# Changes to a minibinder against a core-binding domain

The target was a core-binding (CB) domain-containing protein from Gammaproteobacteria.

Target sequence: MSTSSFLESIRHILRTKHYSIQTEKAYLLWIKRFIIFNQKRHPKDMGEEEASNYLTYLAVNRNVTSSTQNLALCAIVFMYKHVCERELIPS

Starting binder sequence: DESALALLYRPAIRFLEYVSRPGGISEEETEELVDEVRDLVEEAIEEIERGGPFTKEQLRSVLQVWADVAKANDNPEIYRAARELLDELA

Folding the sequences together gives this model.
Amino acid sequence: MSTSSFLESIRHILRTKHYSIQTEKAYLLWIKRFIIFNQKRHPKDMGEEEASNYLTYLAVNRNVTSSTQNLALCAIVFMYKHVCERELIPS
Amino acid sequence: DESALALLYRPAIRFLEYVSRPGGISEEETEELVDEVRDLVEEAIEEIERGGPFTKEQLRSVLQVWADVAKANDNPEIYRAARELLDELA
Repeated sequence: MSTSSFLESIRHILRTKHYSIQTEKAYLLWIKRFIIFNQKRHPKDMGEEEASNYLTYLAVNRNVTSSTQNLALCAIVFMYKHVCERELIPS
Repeated sequence: DESALALLYRPAIRFLEYVSRPGGISEEETEELVDEVRDLVEEAIEEIERGGPFTKEQLRSVLQVWADVAKANDNPEIYRAARELLDELA
């Protein structure tokens, strides 16, 4: 499945769950950036370590605000729970 | 080799997953997360003192994420713990 096709599946789910257009755009942006940062690996082949590394990169190398970190965090967690249908942290 | 800063996102992810379950987060799970965050902040401070790869301001920004997530999900115990740690870093 291509990155573009995967992102469309996320958009569909966000709309089904009645997320605002603003949240939809933001979530898709941060999910796309997360995938690209990890050399276009499919999210199902990634986990908590990749998410933590990306968020750390944002905080340290891009010096983004806590608000931006929170948005990226929420987008990634949403994708794993509702699209990949698994949790990031193994129980 | 993850830094203590990177590891701080782990309890934040775990919190978000716990609160999204039917039944939400338990008191025991809350205490576990608070203890983990305190330990990781202590490690992060030591790493900064040894000339580590992140600053006190960056640590504060990550802790602010933790505080914001706790507030958005109505968890006063975690919010208070995050605020106490932020005040210690001030």

All structures and effects below came from computational prediction, and none was measured.

## A12Y+F54M

In the starting binder, Ala12 on helix 1 grazed target Leu73, and loop residue Phe54 grazed target Val60. What A12Y+F54M did was sharply reduce predicted binding relative to the parent sequence, meaning the best design so far. Tyr12 still only grazed Leu73, Met54 made no lasting contact, and binder Tyr9 lost its hydrogen bond to the backbone of target Leu55. Neither change could be blamed individually.

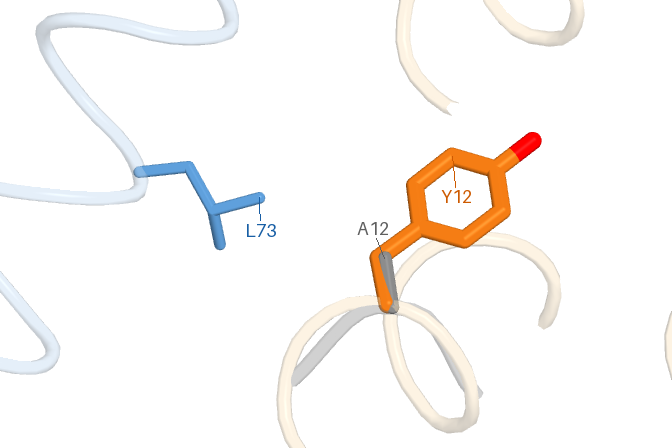
A12Y near target Leu73, with the old side chain gray, the new one orange and target residues blue. Dashes in these pictures mark polar contacts in a single prediction; the text goes by what most predictions agree on, which may be fewer bonds.

## Y9M+E17S

On binder helix 1, Tyr9 lay against target Ser52, Leu55 and Thr56, hydrogen-bonding to the Leu55 backbone and Gln69. Glu17 touched target Glu87 and Leu88 and hydrogen-bonded to the backbone of Leu88 and Ile89. Under Y9M+E17S, the modelled interaction was strongly disfavored. The binder could not be placed reliably, plausibly because methionine lacks tyrosine's ring and hydroxyl, while serine lacks glutamate's reach.

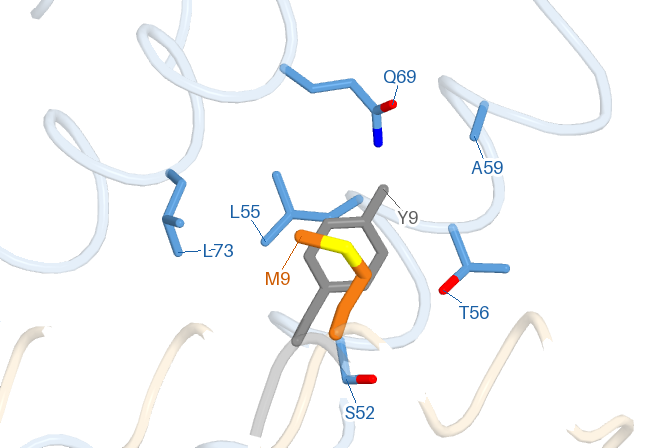
Y9M with target Ser52, Leu55, Thr56 and Gln69.

## D68P

Binder Asp68, on helix 3, brushed target Ser66 and Asn70. The consequence of D68P was greatly weakened predicted binding. No trustworthy arrangement emerged. Proline has no backbone amide hydrogen and probably distorted the helix.

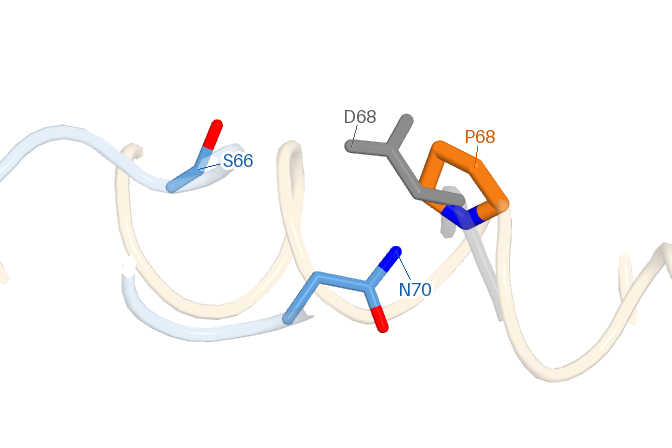
D68P laid onto the earlier design's pose, with target Ser66 and Asn70.

## A6L

Binder Ala6, on helix 1, rested against target Thr56. The predicted effect of A6L on binding was very unfavorable. Leu6 kept that contact, but binder Ile13 lost target Val77, despite small gains elsewhere. A branched hydrophobic group may have fitted this polar patch poorly.

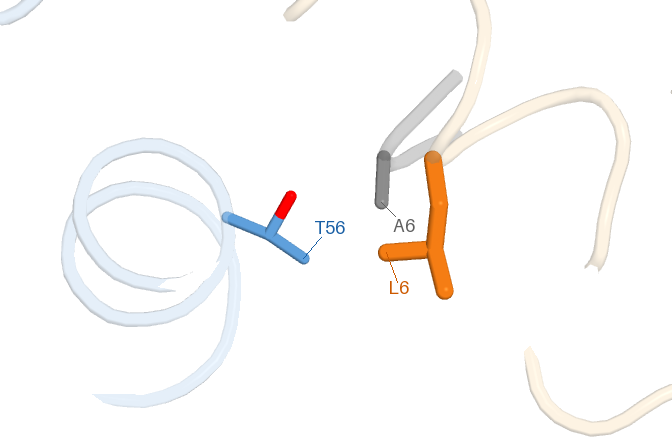
A6L beside target Thr56.

## D68N

Binder Asp68 sat at the fringe of target Ser66 and Asn70. D68N yielded a binder predicted to grip the target more firmly, and it became the parent sequence. Asn68 touched the same residues just as lightly, so contacts did not explain the gain. A neutral amide may be cheaper to shield from water than a carboxylate.

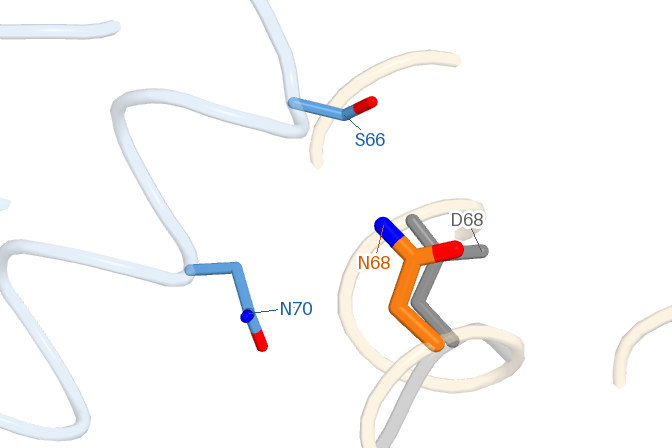
D68N beside target Ser66 and Asn70.

## Y9E

Binder Tyr9 spanned target Ser52, Leu55 and Thr56, with hydrogen bonds to Leu55 and Gln69. With Y9E introduced, predicted affinity fell steeply. The complex no longer had a dependable geometry. Glutamate probably could not replace the ring's broad surface, and would have brought charge into a partly buried site.

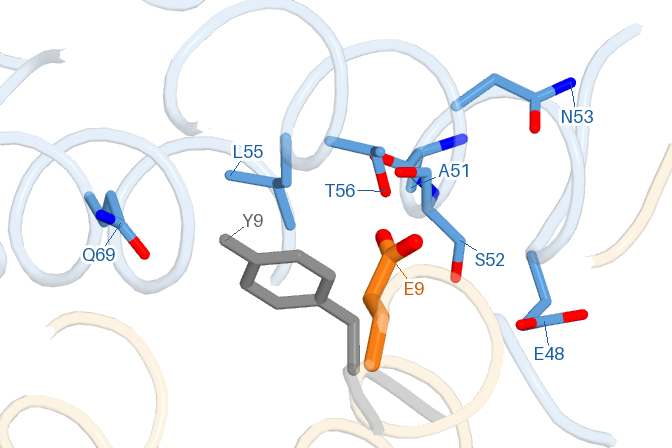
Y9E laid onto the earlier design's pose, with target Ser52, Leu55, Thr56 and Gln69.

## L5I+R10S

Near the start of binder helix 1, Leu5 skimmed target Val60, and Arg10 lay along target Glu48. What L5I+R10S did was cut predicted binding severely. The binder's position became uncertain. Serine removed a long, positive side chain from an acidic neighbor, although isoleucine's different shape could also have been responsible.

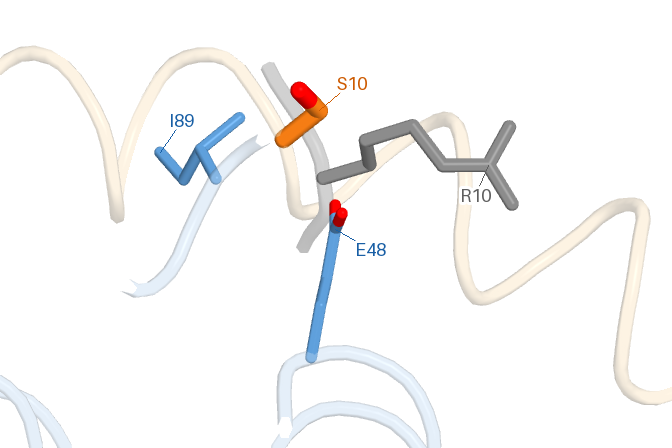
R10S with target Glu48 and Ile89.

## F54L+V65S

Binder Phe54 lightly touched target Val60, while Val65 on helix 3 sat against target Ser66 and Gln69. Under F54L+V65S, the computed interaction was heavily disfavored. Leu54 had no stable partner, Ser65 kept only Ser66, and binder Tyr9 lost its bond to target Leu55. Both changes removed hydrophobic bulk, which may have loosened the fit.

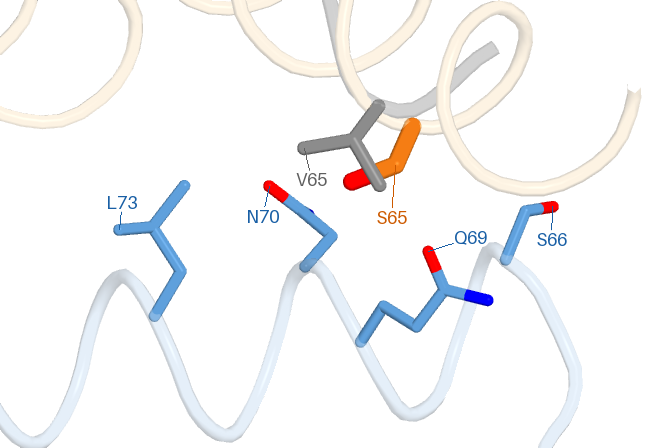
V65S with target Ser66, Gln69 and Asn70.

## L16F

Binder Leu16, on helix 1, nestled against target Leu73 and Val77. The consequence of L16F was much weaker predicted binding. Phe16 added target Cys74, but binder Tyr9 lost target Thr56 and binder Ile13 lost Val77. The larger ring apparently gained its contact at the expense of its neighbors on the helix.

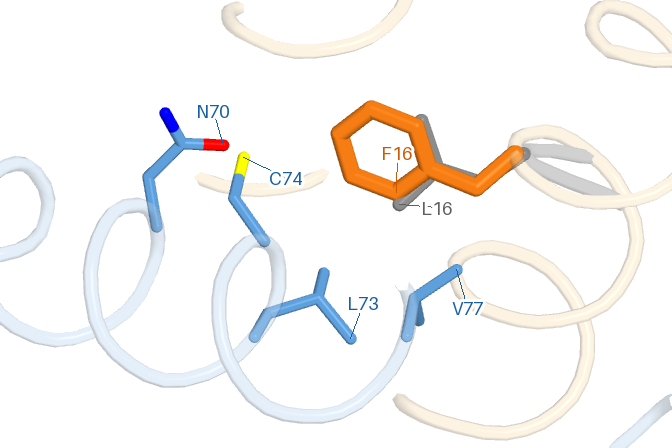
L16F with target Leu73, Cys74 and Val77.

## A6I

The methyl group of binder Ala6 met target Thr56. The predicted effect of A6I was unfavorable, though less drastically than that of A6L. Ile6 retained Thr56, while binder Tyr9 lost its bond to target Leu55. As with leucine, branched hydrophobic bulk seemed to disturb other contacts.

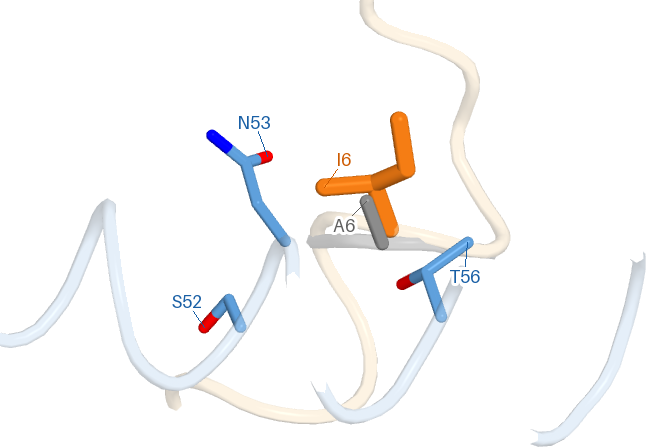
A6I with target Ser52, Asn53 and Thr56.

## E17R

Binder Glu17 hydrogen-bonded to the backbone of target Leu88 and Ile89, but sat near the like charge of target Glu87. E17R yielded a binder predicted to hold the target far less firmly. Arg17 formed salt bridges with target Glu48 and Glu87, yet lost the backbone bonds, and contacts shifted along helix 1. A carboxylate accepts hydrogen bonds from backbone amides, which arginine cannot do, and that probably mattered more than charge pairing.

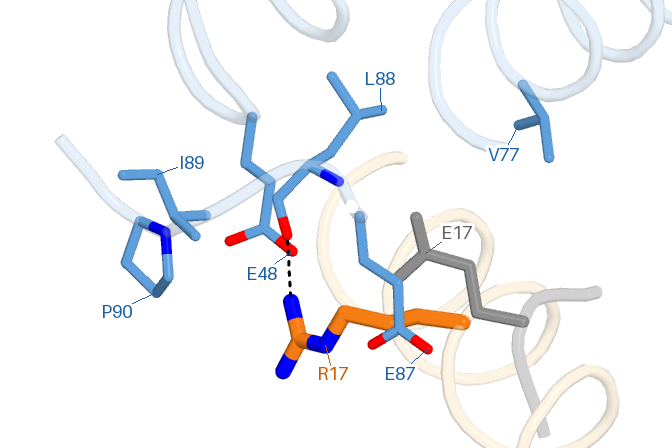
E17R with target Glu48, Glu87, Leu88 and Ile89.

## F54A

Binder Phe54 made only glancing contact with target Val60. With F54A introduced, predicted affinity dropped sharply. Ala54 no longer reliably reached the target, a small loss for so large an effect. The ring may instead have supported the binder's own fold.

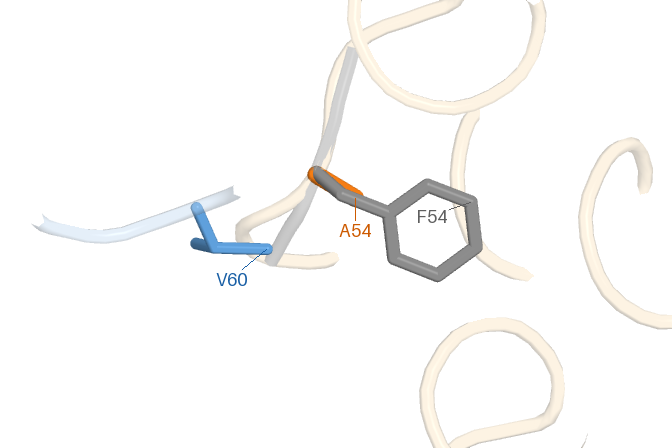
F54A near target Val60.

## E2I+E17L

Glu2, in the binder's opening loop, lay near target Glu48 and Glu49, and Glu17 held the target's Leu88 and Ile89 backbone beside Glu87. What E2I+E17L did was greatly reduce predicted binding. Ile2 had no persistent contact, Leu17 touched only Leu88, and binder Ile13 lost Ile89. Removing like charges evidently did not compensate, perhaps because the backbone hydrogen bonds disappeared too.

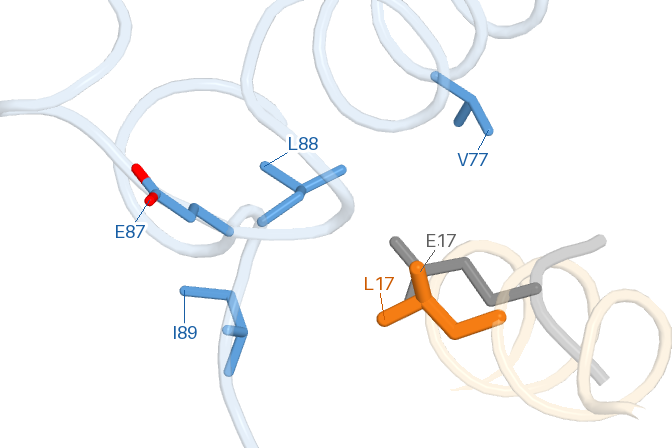
E17L with target Glu87, Leu88 and Ile89.

## A6Q+S61Q

Binder Ala6 touched target Thr56, and Ser61 on helix 3 hydrogen-bonded to target Gln69. Under A6Q+S61Q, the modelled interaction was favored, and this variant became the parent sequence, retaining D68N. Gln6 spread across target Ser52, Asn53 and Thr56, while Gln61 met target Thr65 and hydrogen-bonded to the Ser66 backbone. Binder Ile13 and Gln58 lost their packing against target Val77 and Val60, respectively. Long, flexible, polar side chains plausibly suited these polar surfaces, though neither change was tested alone.

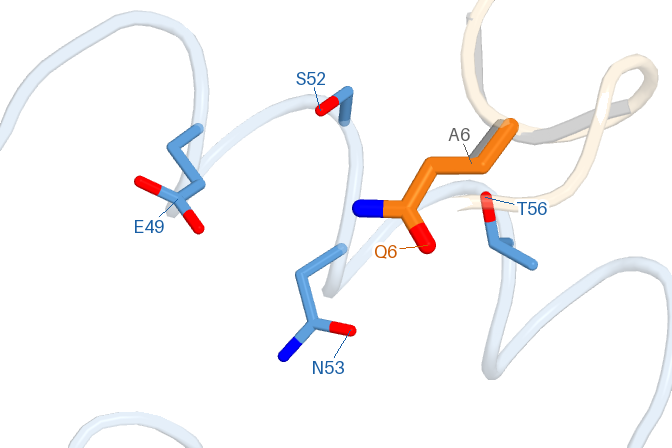
A6Q with target Ser52, Asn53 and Thr56.

## Y9R+L16F

Binder Tyr9 covered target Ser52, Leu55 and Thr56, and binder Leu16 contacted target Leu73 and Val77. The consequence of Y9R+L16F was severely weakened predicted binding. No convincing binding mode remained. L16F had already been costly alone, and a flexible, charged arginine was probably a poor substitute for the ring.

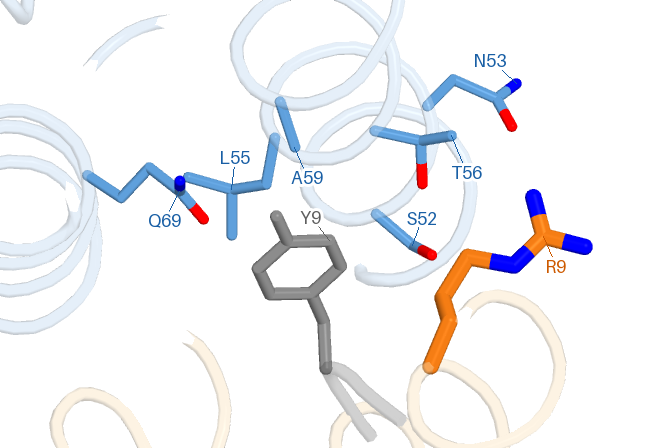
Y9R with target Ser52, Leu55, Thr56 and Gln69.

## L5I

Binder Leu5 just reached target Thr56 and Val60. The predicted effect of L5I was strongly unfavorable. Ile5 actually made fuller contact with Val60, so contacts did not account for the result. Branching next to the backbone may have suited helix 1 less well.

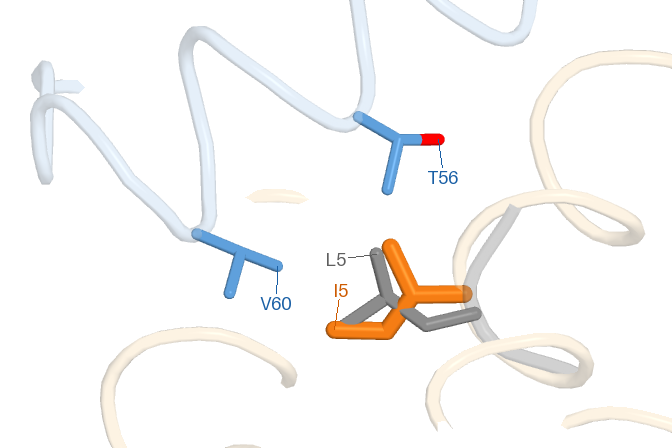
L5I with target Thr56 and Val60.

## V19A

Binder Val19, late in helix 1, had no consistent contact with the target. V19A yielded a binder with a much looser predicted grip. Ala19 also stayed clear, but binder Tyr9 lost target Thr56 and its bond to Leu55, while binder Gln61 gained a bond to target Ser66. Valine may have helped position the helix through packing within the binder.

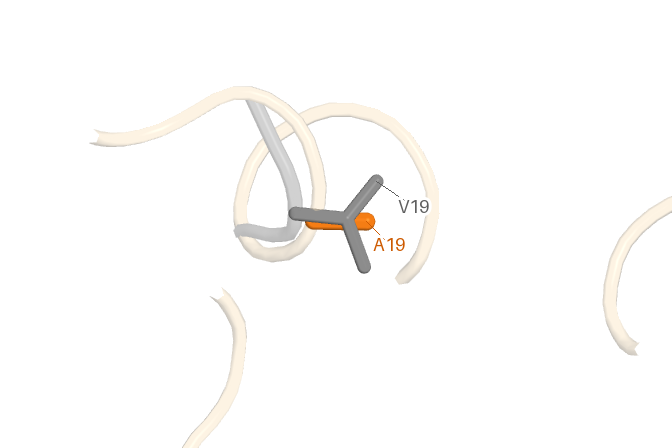
V19A, with no target residue close enough to be drawn.

## Y9F+F54Y

Binder Tyr9 combined ring packing with hydrogen bonds to target Leu55 and Gln69, and binder Phe54 brushed target Val60. With Y9F+F54Y introduced, predicted affinity fell a long way. Phe9 lay against target Ser52, Leu55 and Ala59 without those bonds, and Tyr54 still only brushed Val60. Binder Gln58 and Gln61 also lost hydrogen bonds to the target. The missing hydroxyl was a likely contributor, though its effect was not isolated.

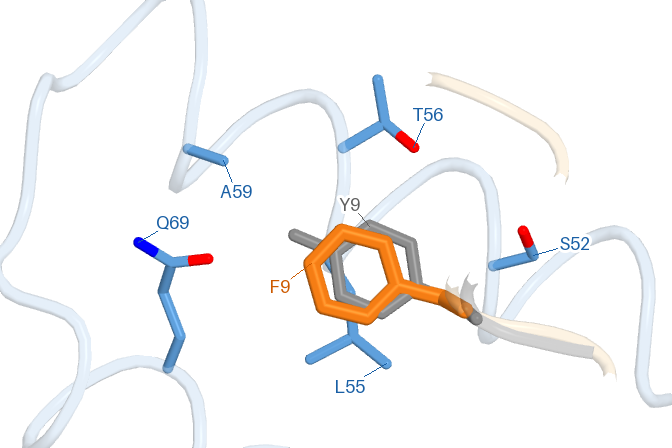
Y9F with target Ser52, Leu55, Ala59 and Gln69.

## Y9F+R10S

Binder Tyr9 was hydrogen-bonded to target Leu55 and Gln69, and neighboring Arg10 leaned on target Glu48. What Y9F+R10S did was lower predicted binding substantially. Phe9 preserved the packing against target Ser52, Leu55 and Thr56 but not the bonds, and Ser10 merely grazed the target. Either loss could have caused the decline.

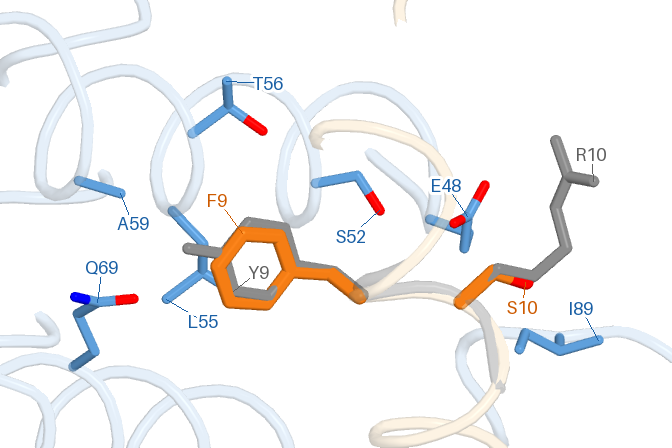
Y9F+R10S with target Glu48, Ser52, Leu55, Thr56 and Gln69.

## The resulting design

The best design carried A6Q+S61Q+D68N. It had a confidently modelled interface and was predicted to bind far better than the starting binder.

Final binder sequence: DESALQLLYRPAIRFLEYVSRPGGISEEETEELVDEVRDLVEEAIEEIERGGPFTKEQLRQVLQVWANVAKANDNPEIYRAARELLDELA

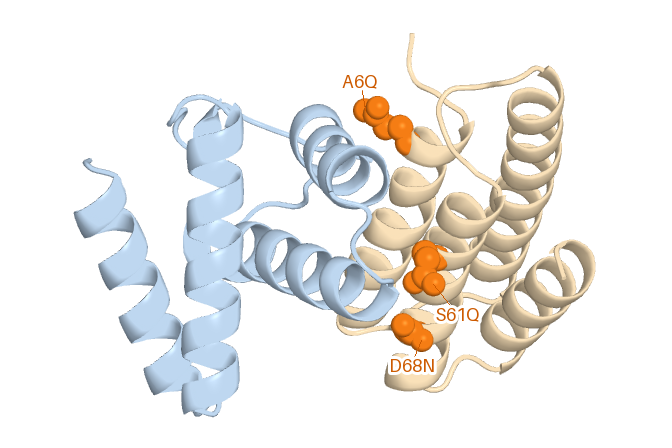
The whole final complex, with the target pale blue, the binder pale orange and side chains that differ from the start as orange spheres.

## What this target wanted from a binder

On binder helix 1, the predictions favored tyrosine at position 9, its ring against target Ser52, Leu55 and Thr56 and its hydroxyl available for hydrogen bonding. They favored glutamate at 17 for the backbone of target Leu88 and Ile89, despite nearby Glu87, and leucine rather than phenylalanine at 16 for target Leu73 and Val77. Binder Ile13 supplied further hydrophobic contact with target Leu88 and Ile89. Arg10 stayed beside target Glu48, although it was never replaced alone.

At the target's polar patches, the predictions favored neutral amides: glutamines at binder positions 6 and 61, as a pair, and asparagine at 68. Binder Gln58, Gln64 and Val65 completed the helix 3 surface, facing the target between Val60 and Gln69.

The predictions argued against branched hydrophobic residues at binder position 6, proline at 68, and giving up backbone hydrogen bonds for salt bridges at 17. They also favored keeping binder Leu5, Val19 and Phe54, where changes were costly despite little or no direct contact with the target.